# Minibinder variants against an AsnC/Lrp ligand binding domain

The target was the transcription regulator AsnC/Lrp ligand binding domain-containing protein from Alphaproteobacteria.

Target sequence: MQFFIFIRCKPGKTTEVGLSMVKKRLKEVQEIHSISGDWDLMVRALVTPRGVEADFESNVMETLLADQWDNVVRTQTIIGYRVFNPEDSFVE

Starting binder: SEEEEELLEFLEDEFDMDYFKRLYKELKENPPNITREQIEEILQKNVSNYNRISNYMGVVYRKFGKDTKVYKVFEDYRKELFKIIFVAAEILEQ

Predicted starting complex, target first:
């Protein structure tokens, strides 16, 4: 299961927040992007149900943004539960 | 503090933990009568609840810190919501 975590930053703070998140070096985090539109950053994380799923969610969000909450206006998490691969469109 | 207790009352009034625990149990037992459309609605609603809680927790963390009762109770609600979201998403993934 994938988490797409969208982050709205205070004006001029996007790079600082993005670099702070990279420095956390969380293995669940696959990509961190600066994006256009209503959000400033997107984080893609892979979430597994390894008996610590509730602890993962609490720890990842908290760890990612622990020293940056003053620079963050709000967040929104979207759940990705199915991937459509090129193989799926395929052959048939 | 008084402010912490007011936030806990708000949380308990806004969200029903007993309902969340019951919902998780029902989904985990995989009842055959829940339709895919109903699971999608459950997922959508509880992702919304999860996001609301997560944003409240950012404010709670900054004001009170994570080693407080108020933060830990909010975390318990978010944790239960995450369990619902995860199991609903697993069913929908096929």
């Amino acid at each position: 299961m994938q988490f797409f975590i969208f982050i709205r930053c205070k004006p001029g703070k996007t790079t600082e927040v993005g670099l702070s998140m990279v420095k956390k070096r969380l293995k669940e985090v696959q990509e961190i992007h600066s994006i256009s539109g209503d959000w400033d950053l997107m984080v893609r994380a892979l979430v597994t149900p390894r008996g610590v799923e509730a602890d993962f969610e609490s720890n990842v969000m908290e760890t990612l943004l622990a020293d940056q909450w003053d620079n963050v206006v709000r967040t929104q998490t979207i759940i990705g539960y199915r991937v459509f691969n090129p193989e799926d469109s395929f052959v048939e | 503090s008084e402010e912490e207790e007011e936030l806990l009352e708000f949380l308990e009034d806004e969200f029903d933990m007993d309902y969340f625990k019951r919902l998780y149990k029902e989904l985990k037992e995989n009842p055959p009568n829940i339709t895919r459309e109903q699971i999608e609605e459950i997922l959508q609603k509880n992702v919304s609840n999860y996001n609301r809680i997560s944003n409240y927790m950012g404010v709670v963390y900054r004001k009170f810190g994570k080693d407080t009762k108020v933060y830990k109770v909010f975390e318990d609600y978010r944790k239960e919501l995450f369990k619902i979201i995860f199991v609903a998403a697993e069913i929908l993934e096929q």

All structures and binding effects were computed, not measured by experiment.

## Variant 1

Leucine in place of Glu75, aspartate in place of Phe82 and leucine in place of Glu90, all in binder helix 4, were evaluated together, and the prediction was neutral. Leu75 removed a like-charge pairing with target Glu62, and Leu90 reached target Met1. Asp82 gave up hydrophobic contacts with target Met1, Phe3 and Val47 but hydrogen-bonded to the target backbone at Phe56 to Ser58. Gains and losses may have cancelled, and the starting design remained the baseline.

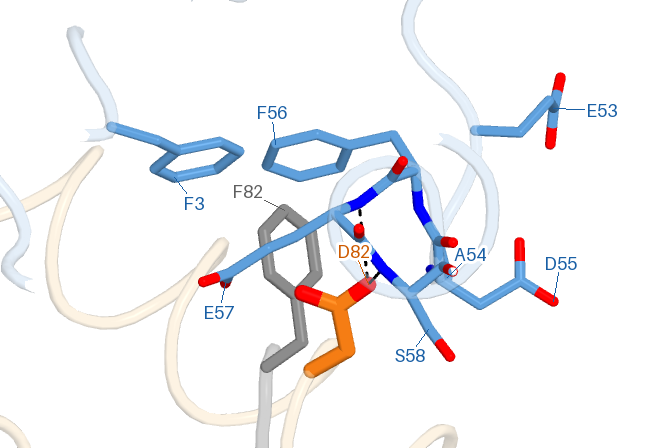
Aspartate in place of Phe82 near target Phe3 and Glu53 to Ser58, with the old side chain gray, the new one orange and target residues blue. Dashes in these pictures mark polar contacts in a single prediction; only those that persist from model to model count as bonds in the text.

## Variant 2

Leucine in place of Asn51, lysine in place of Phe82 and leucine in place of Ala89 sharply lowered predicted affinity relative to the baseline. The complex could not be modelled reliably. Asn51, in helix 3, had hydrogen-bonded to the backbone of target Thr77, which a leucine side chain cannot do, but no single edit could be blamed.

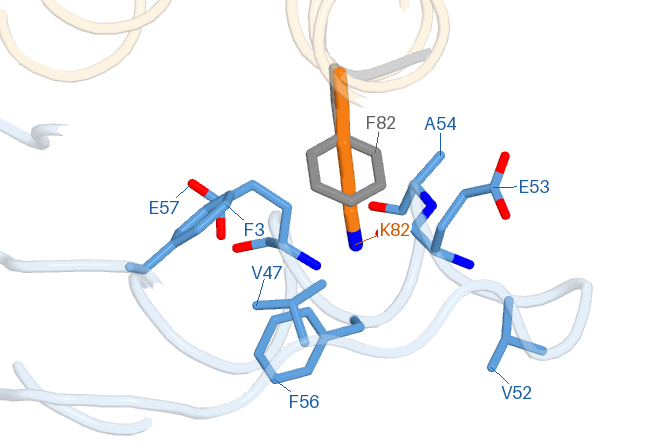
Lysine in place of Phe82, overlaid on the baseline pose, near target Phe3, Val47, Phe56 and Glu57.

## Variant 3

With histidine in place of Tyr61 in helix 3, the modelled interaction was preserved. Tyrosine had rested against target Ala66 and Trp69. The smaller ring lost Ala66 but stayed on Trp69 and hydrogen-bonded to it, apparently an even trade. The baseline was unchanged.

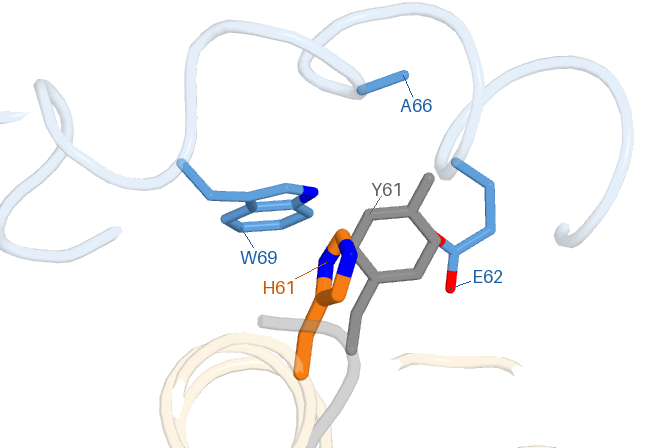
Histidine in place of Tyr61, with target Glu62, Ala66 and Trp69.

## Variant 4

Note on tyrosine in place of Phe86 in helix 4: predicted binding went up. Both rings touched target Met1, Val47, Thr48 and Pro49, and the hydroxyl made no new hydrogen bond. Binder Tyr50 gained contact with target Phe3, though the contacts did not clearly explain the improvement. This became the baseline.

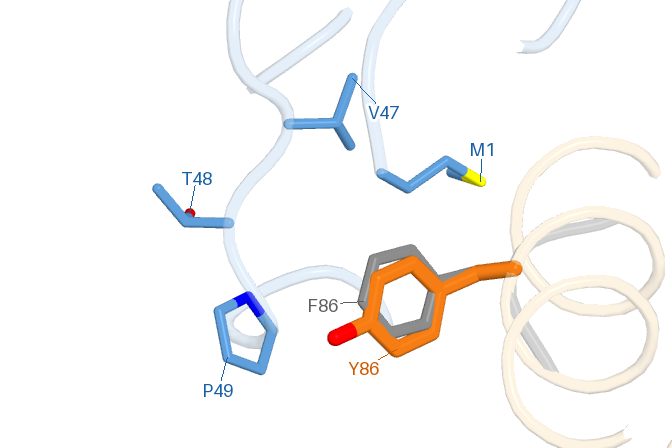
Tyrosine in place of Phe86, with target Met1, Val47, Thr48 and Pro49.

## Variant 5

Asparagine in place of Lys79 in helix 4 was evaluated, and the predicted effect was neutral. The shorter, uncharged side chain lost a salt bridge to target Asp55 and only grazed target Glu57 and Asn59. That bridge therefore seemed dispensable. The edit was not kept.

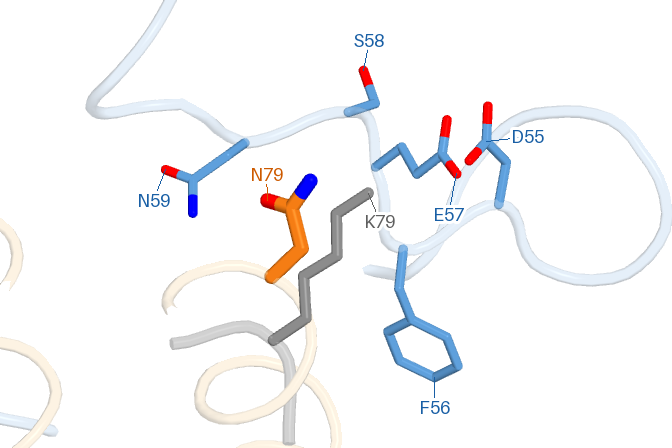
Asparagine in place of Lys79, beside target Asp55 to Asn59.

## Variant 6

Against the baseline, tryptophan in place of Ile85 in helix 4 greatly lowered predicted affinity. Isoleucine had sat against target Ile79, while the indole also reached target Phe3, Thr77 and Ile78. Binder Tyr50 lost its own contact with that phenylalanine, suggesting that the bulky ring crowded the interface.

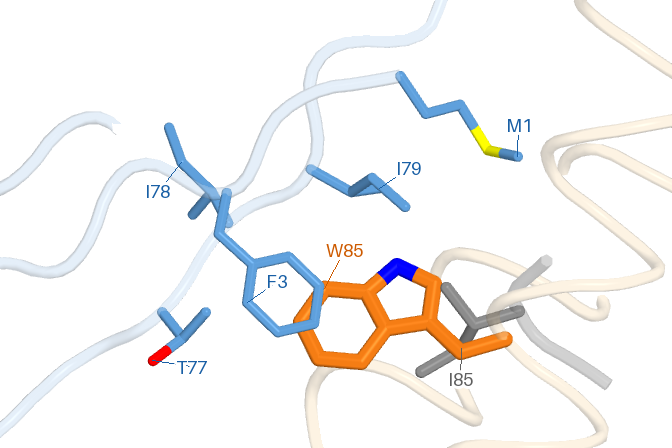
Tryptophan in place of Ile85, with target Phe3, Thr77, Ile78 and Ile79.

## Variant 7

In the variant with proline in place of Ile85, the modelled interaction was weakened. Proline made only glancing contact with target Ile79, and contacts shifted as far away as binder Tyr61 and Arg62. Lost hydrophobic contact and proline's tendency to distort helices were both plausible causes.

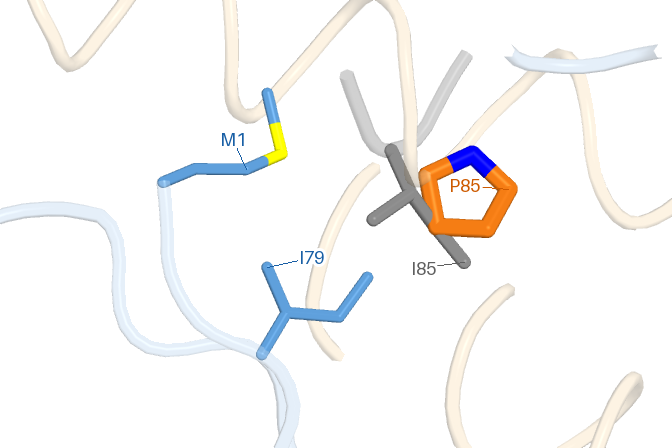
Proline in place of Ile85, with target Met1 and Ile79.

## Variant 8

Note on phenylalanine in place of Glu93, near the binder's C-terminus: predicted binding fell steeply. Both side chains lay against target Tyr81, so the ring found no new partner. Farther off, binder Tyr50 and Phe82 lost contact with target Glu57, hinting at a shifted pose.

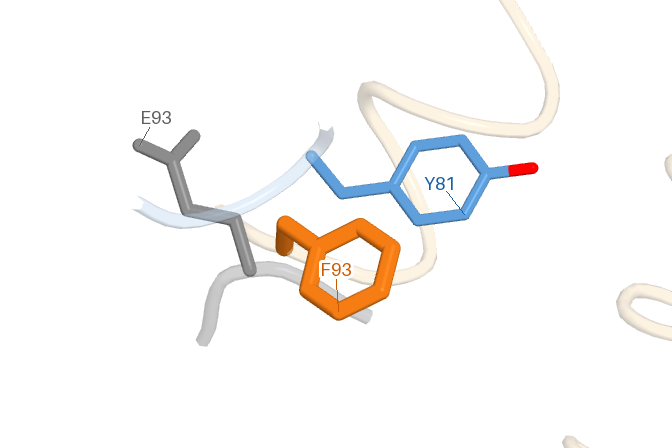
Phenylalanine in place of Glu93, beside target Tyr81.

## Variant 9

Tyrosine in place of Asn51, histidine in place of Tyr71 and arginine in place of Phe82 were evaluated together, and the prediction was strongly unfavorable. No dependable binding arrangement emerged. Tyr71 had only brushed target Glu62, so the likelier causes were added bulk against target Gln76 and Thr77, or a charge near target Phe3, Val47 and Phe56.

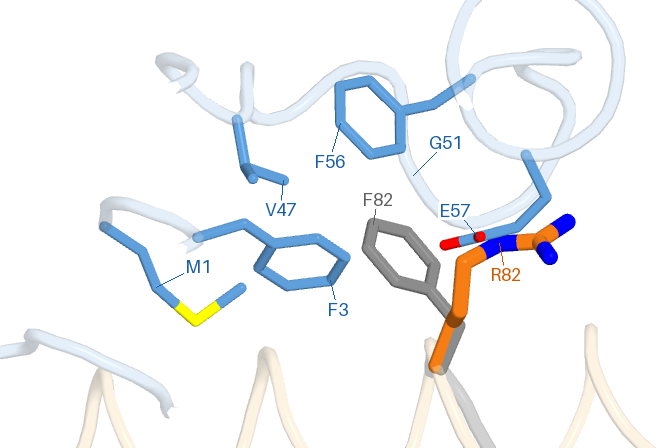
Arginine in place of Phe82, overlaid on the baseline pose, near target Phe3, Val47, Phe56 and Glu57.

## Variant 10

Compared with the baseline, alanine in place of Tyr86 lowered predicted affinity. The methyl group still touched target Pro49 but no longer reached Met1, Val47 or Thr48. The position appeared to need a side chain long enough to cover that patch.

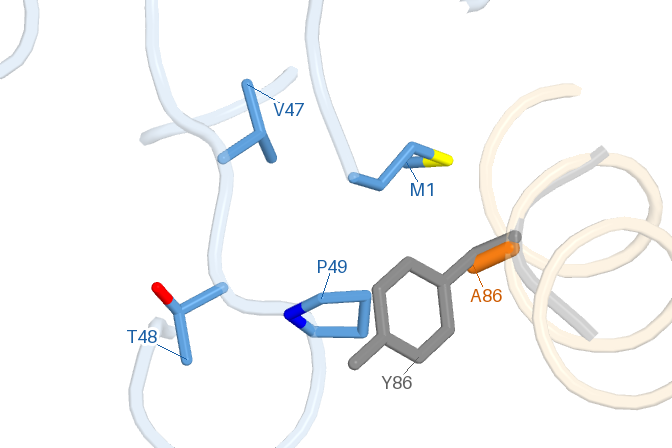
Alanine in place of Tyr86, with target Met1, Val47, Thr48 and Pro49.

## Variant 11

With histidine in place of Arg78, tyrosine in place of Phe82 and isoleucine in place of Lys83, the modelled interaction was weakened. Helix 4 positions 78 and 83 made little contact before or after. Tyr82 stayed on target Phe3, Val47 and Glu57 but lost Phe56, and binder Tyr50 lost its hydrogen bond to Glu57. The added hydroxyl may have fitted poorly, but its effect was not isolated.

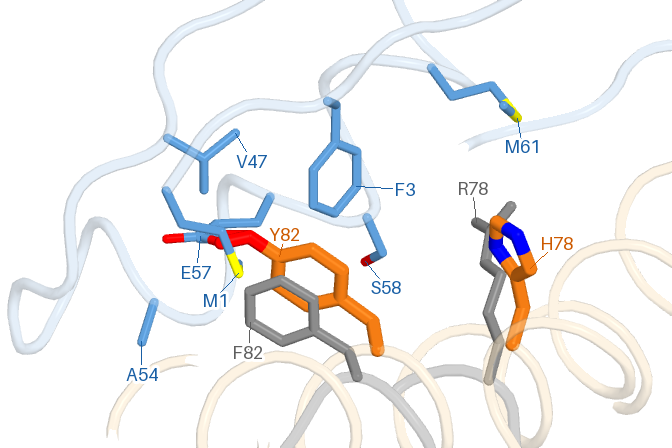
Tyrosine in place of Phe82 and histidine in place of Arg78, with target Phe3, Val47, Glu57, Ser58 and Met61.

## Variant 12

Note on arginine in place of Glu75, lysine in place of Tyr86 and alanine in place of Ile91: predicted binding rose substantially. Glu75 had hydrogen-bonded to target Ser58 but sat near the like-charged target Glu62, with which Arg75 now formed a salt bridge. Lys86 kept contact with target Met1 and Val47 and added a salt bridge to target Glu53. Position 91 had no stable contact either way. Charge complementarity probably helped, though the edits were not separated here. All three entered the baseline.

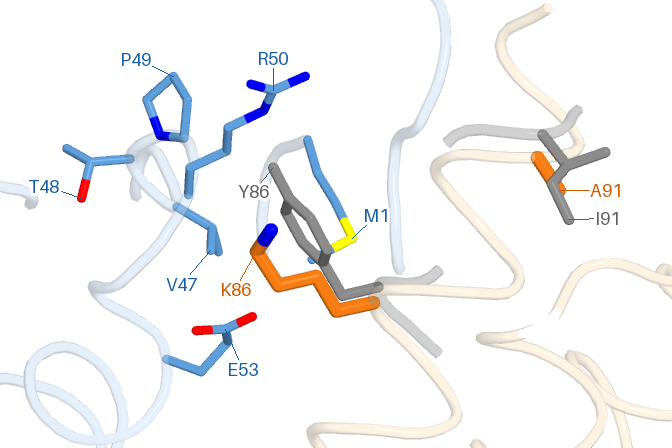
Lysine in place of Tyr86 and alanine in place of Ile91, with target Met1, Val47, Pro49 and Glu53.

## Variant 13

Valine in place of Ile85 was evaluated, and the prediction was unfavorable. Valine still touched target Ile79, so the contacts alone did not explain the loss. One carbon smaller, it presumably filled the space less well.

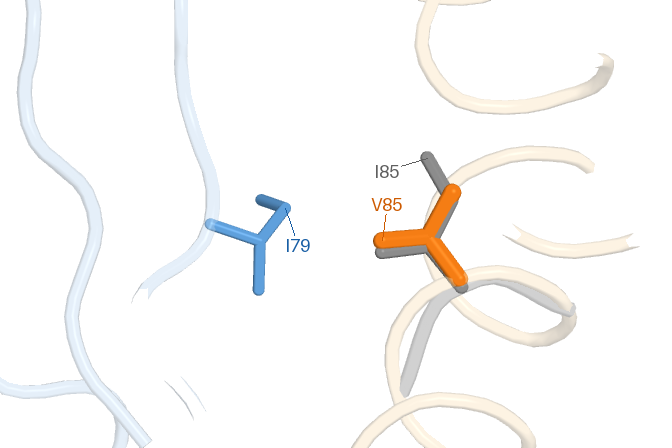
Valine in place of Ile85, beside target Ile79.

## Variant 14

Histidine in place of Tyr61, asparagine in place of Lys79 and serine in place of Glu93 dropped predicted affinity far below baseline. His61 traded a hydrogen bond to the target's Ala66 backbone for one to Trp69. Asn79 lost target Glu57, and Ser93 scarcely reached target Tyr81. The first two edits had each been neutral on earlier baselines, which cast suspicion on Ser93 without excluding a combined effect.

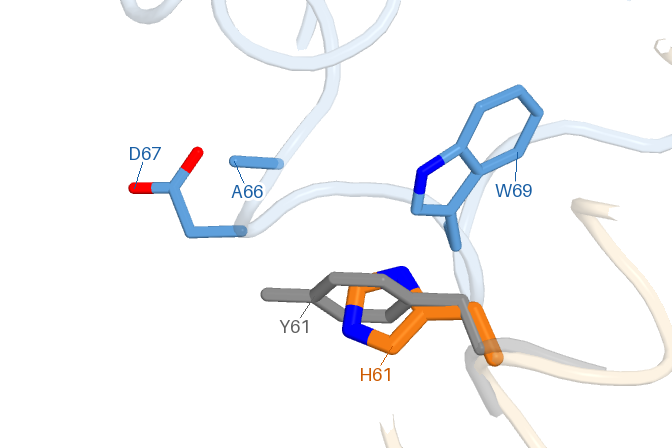
Histidine in place of Tyr61, with target Ala66, Asp67 and Trp69.

## Variant 15

In the variant with asparagine in place of Phe82, the modelled interaction was greatly weakened. Asparagine hydrogen-bonded to target Glu57 but abandoned Phe3, Val47, Glu53 and Phe56. Lost hydrophobic contact was the likely cost. Aspartate had been tolerated here in variant 1, but on another baseline, with backbone hydrogen bonds and companion edits that may have compensated.

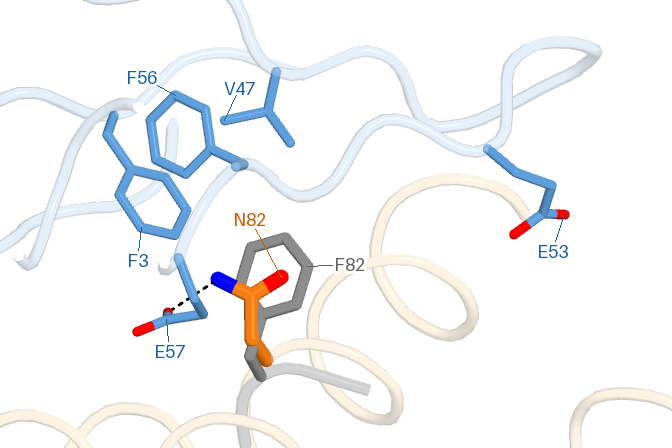
Asparagine in place of Phe82, with target Phe3, Val47, Glu53, Phe56 and Glu57.

## Variant 16

Note on glutamate in place of Tyr50, tryptophan in place of Phe82 and threonine in place of Ile85: predicted binding went far down. The binder's placement was too uncertain to assign contacts. Tyr50, in helix 3, had touched target Phe3 and Met61 and hydrogen-bonded to target Glu57, which glutamate would be expected to repel. The other edits also altered hydrophobic contact positions, so the cause remained unresolved.

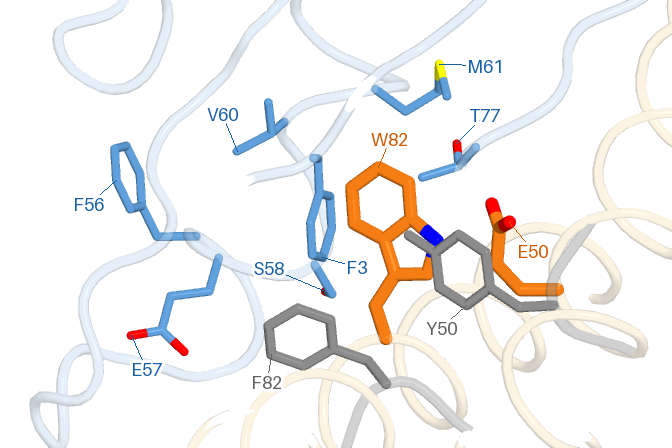
Tryptophan in place of Phe82 and glutamate in place of Tyr50, with target Phe3, Phe56, Glu57, Met61 and Thr77.

## Variant 17

Glutamate in place of Arg75 was evaluated, and the prediction was strongly unfavorable. The salt bridge to target Glu62 disappeared, and glutamate held no lasting target contact. This lone reversal supported Arg75 as a major contributor to the gain in variant 12.

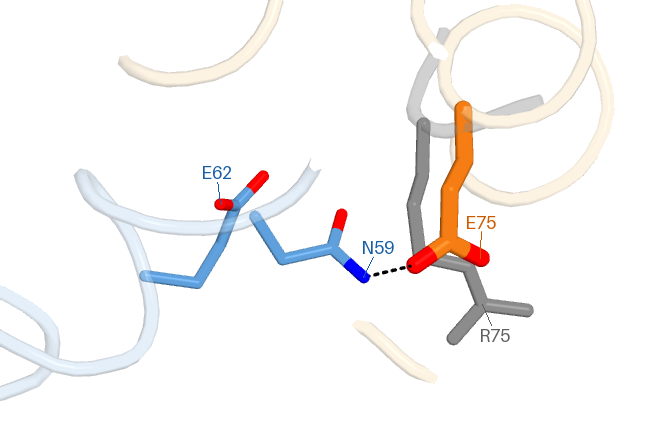
Glutamate in place of Arg75, with target Asn59 and Glu62.

## Final design

Variant 12 was the best overall, with a confidently modelled interface and a predicted standing far above the starting design. It carried arginine in place of Glu75, lysine in place of the original Phe86 and alanine in place of Ile91.

Final binder: SEEEEELLEFLEDEFDMDYFKRLYKELKENPPNITREQIEEILQKNVSNYNRISNYMGVVYRKFGKDTKVYKVFRDYRKELFKIIKVAAEALEQ

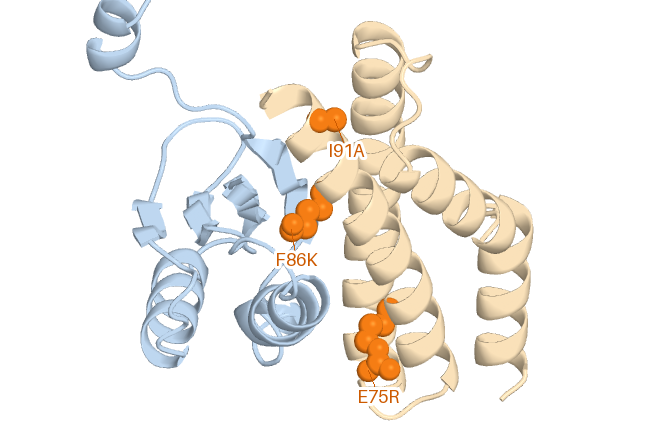
The final complex, with the target pale blue, the binder pale orange and side chains that differ from the start as orange spheres.

## What the predictions favored

The predictions favored a hydrophobic center flanked by positive charge on binder helix 4. Phe82 covered target Phe3, Val47 and Phe56, and Ile85 suited target Ile79 better than larger or smaller replacements. Arg75, Arg78 and Lys86 paired with target Glu62, Glu57 and Glu53, respectively, with Arg75 the best supported. Position 86 favored a long side chain reaching target Met1 and Val47.

On helix 3, the best design retained Tyr50 against target Phe3 and Glu57, while Asn51, Asn55 and Arg62 hydrogen-bonded to the target backbone. These were never edited singly. Binder position 61 accepted tyrosine or histidine, and position 79 lysine or asparagine, when changed alone.

The predictions argued against glutamate at binder position 75, asparagine at 82, tryptophan, proline or valine at 85, alanine at 86 and phenylalanine at 93.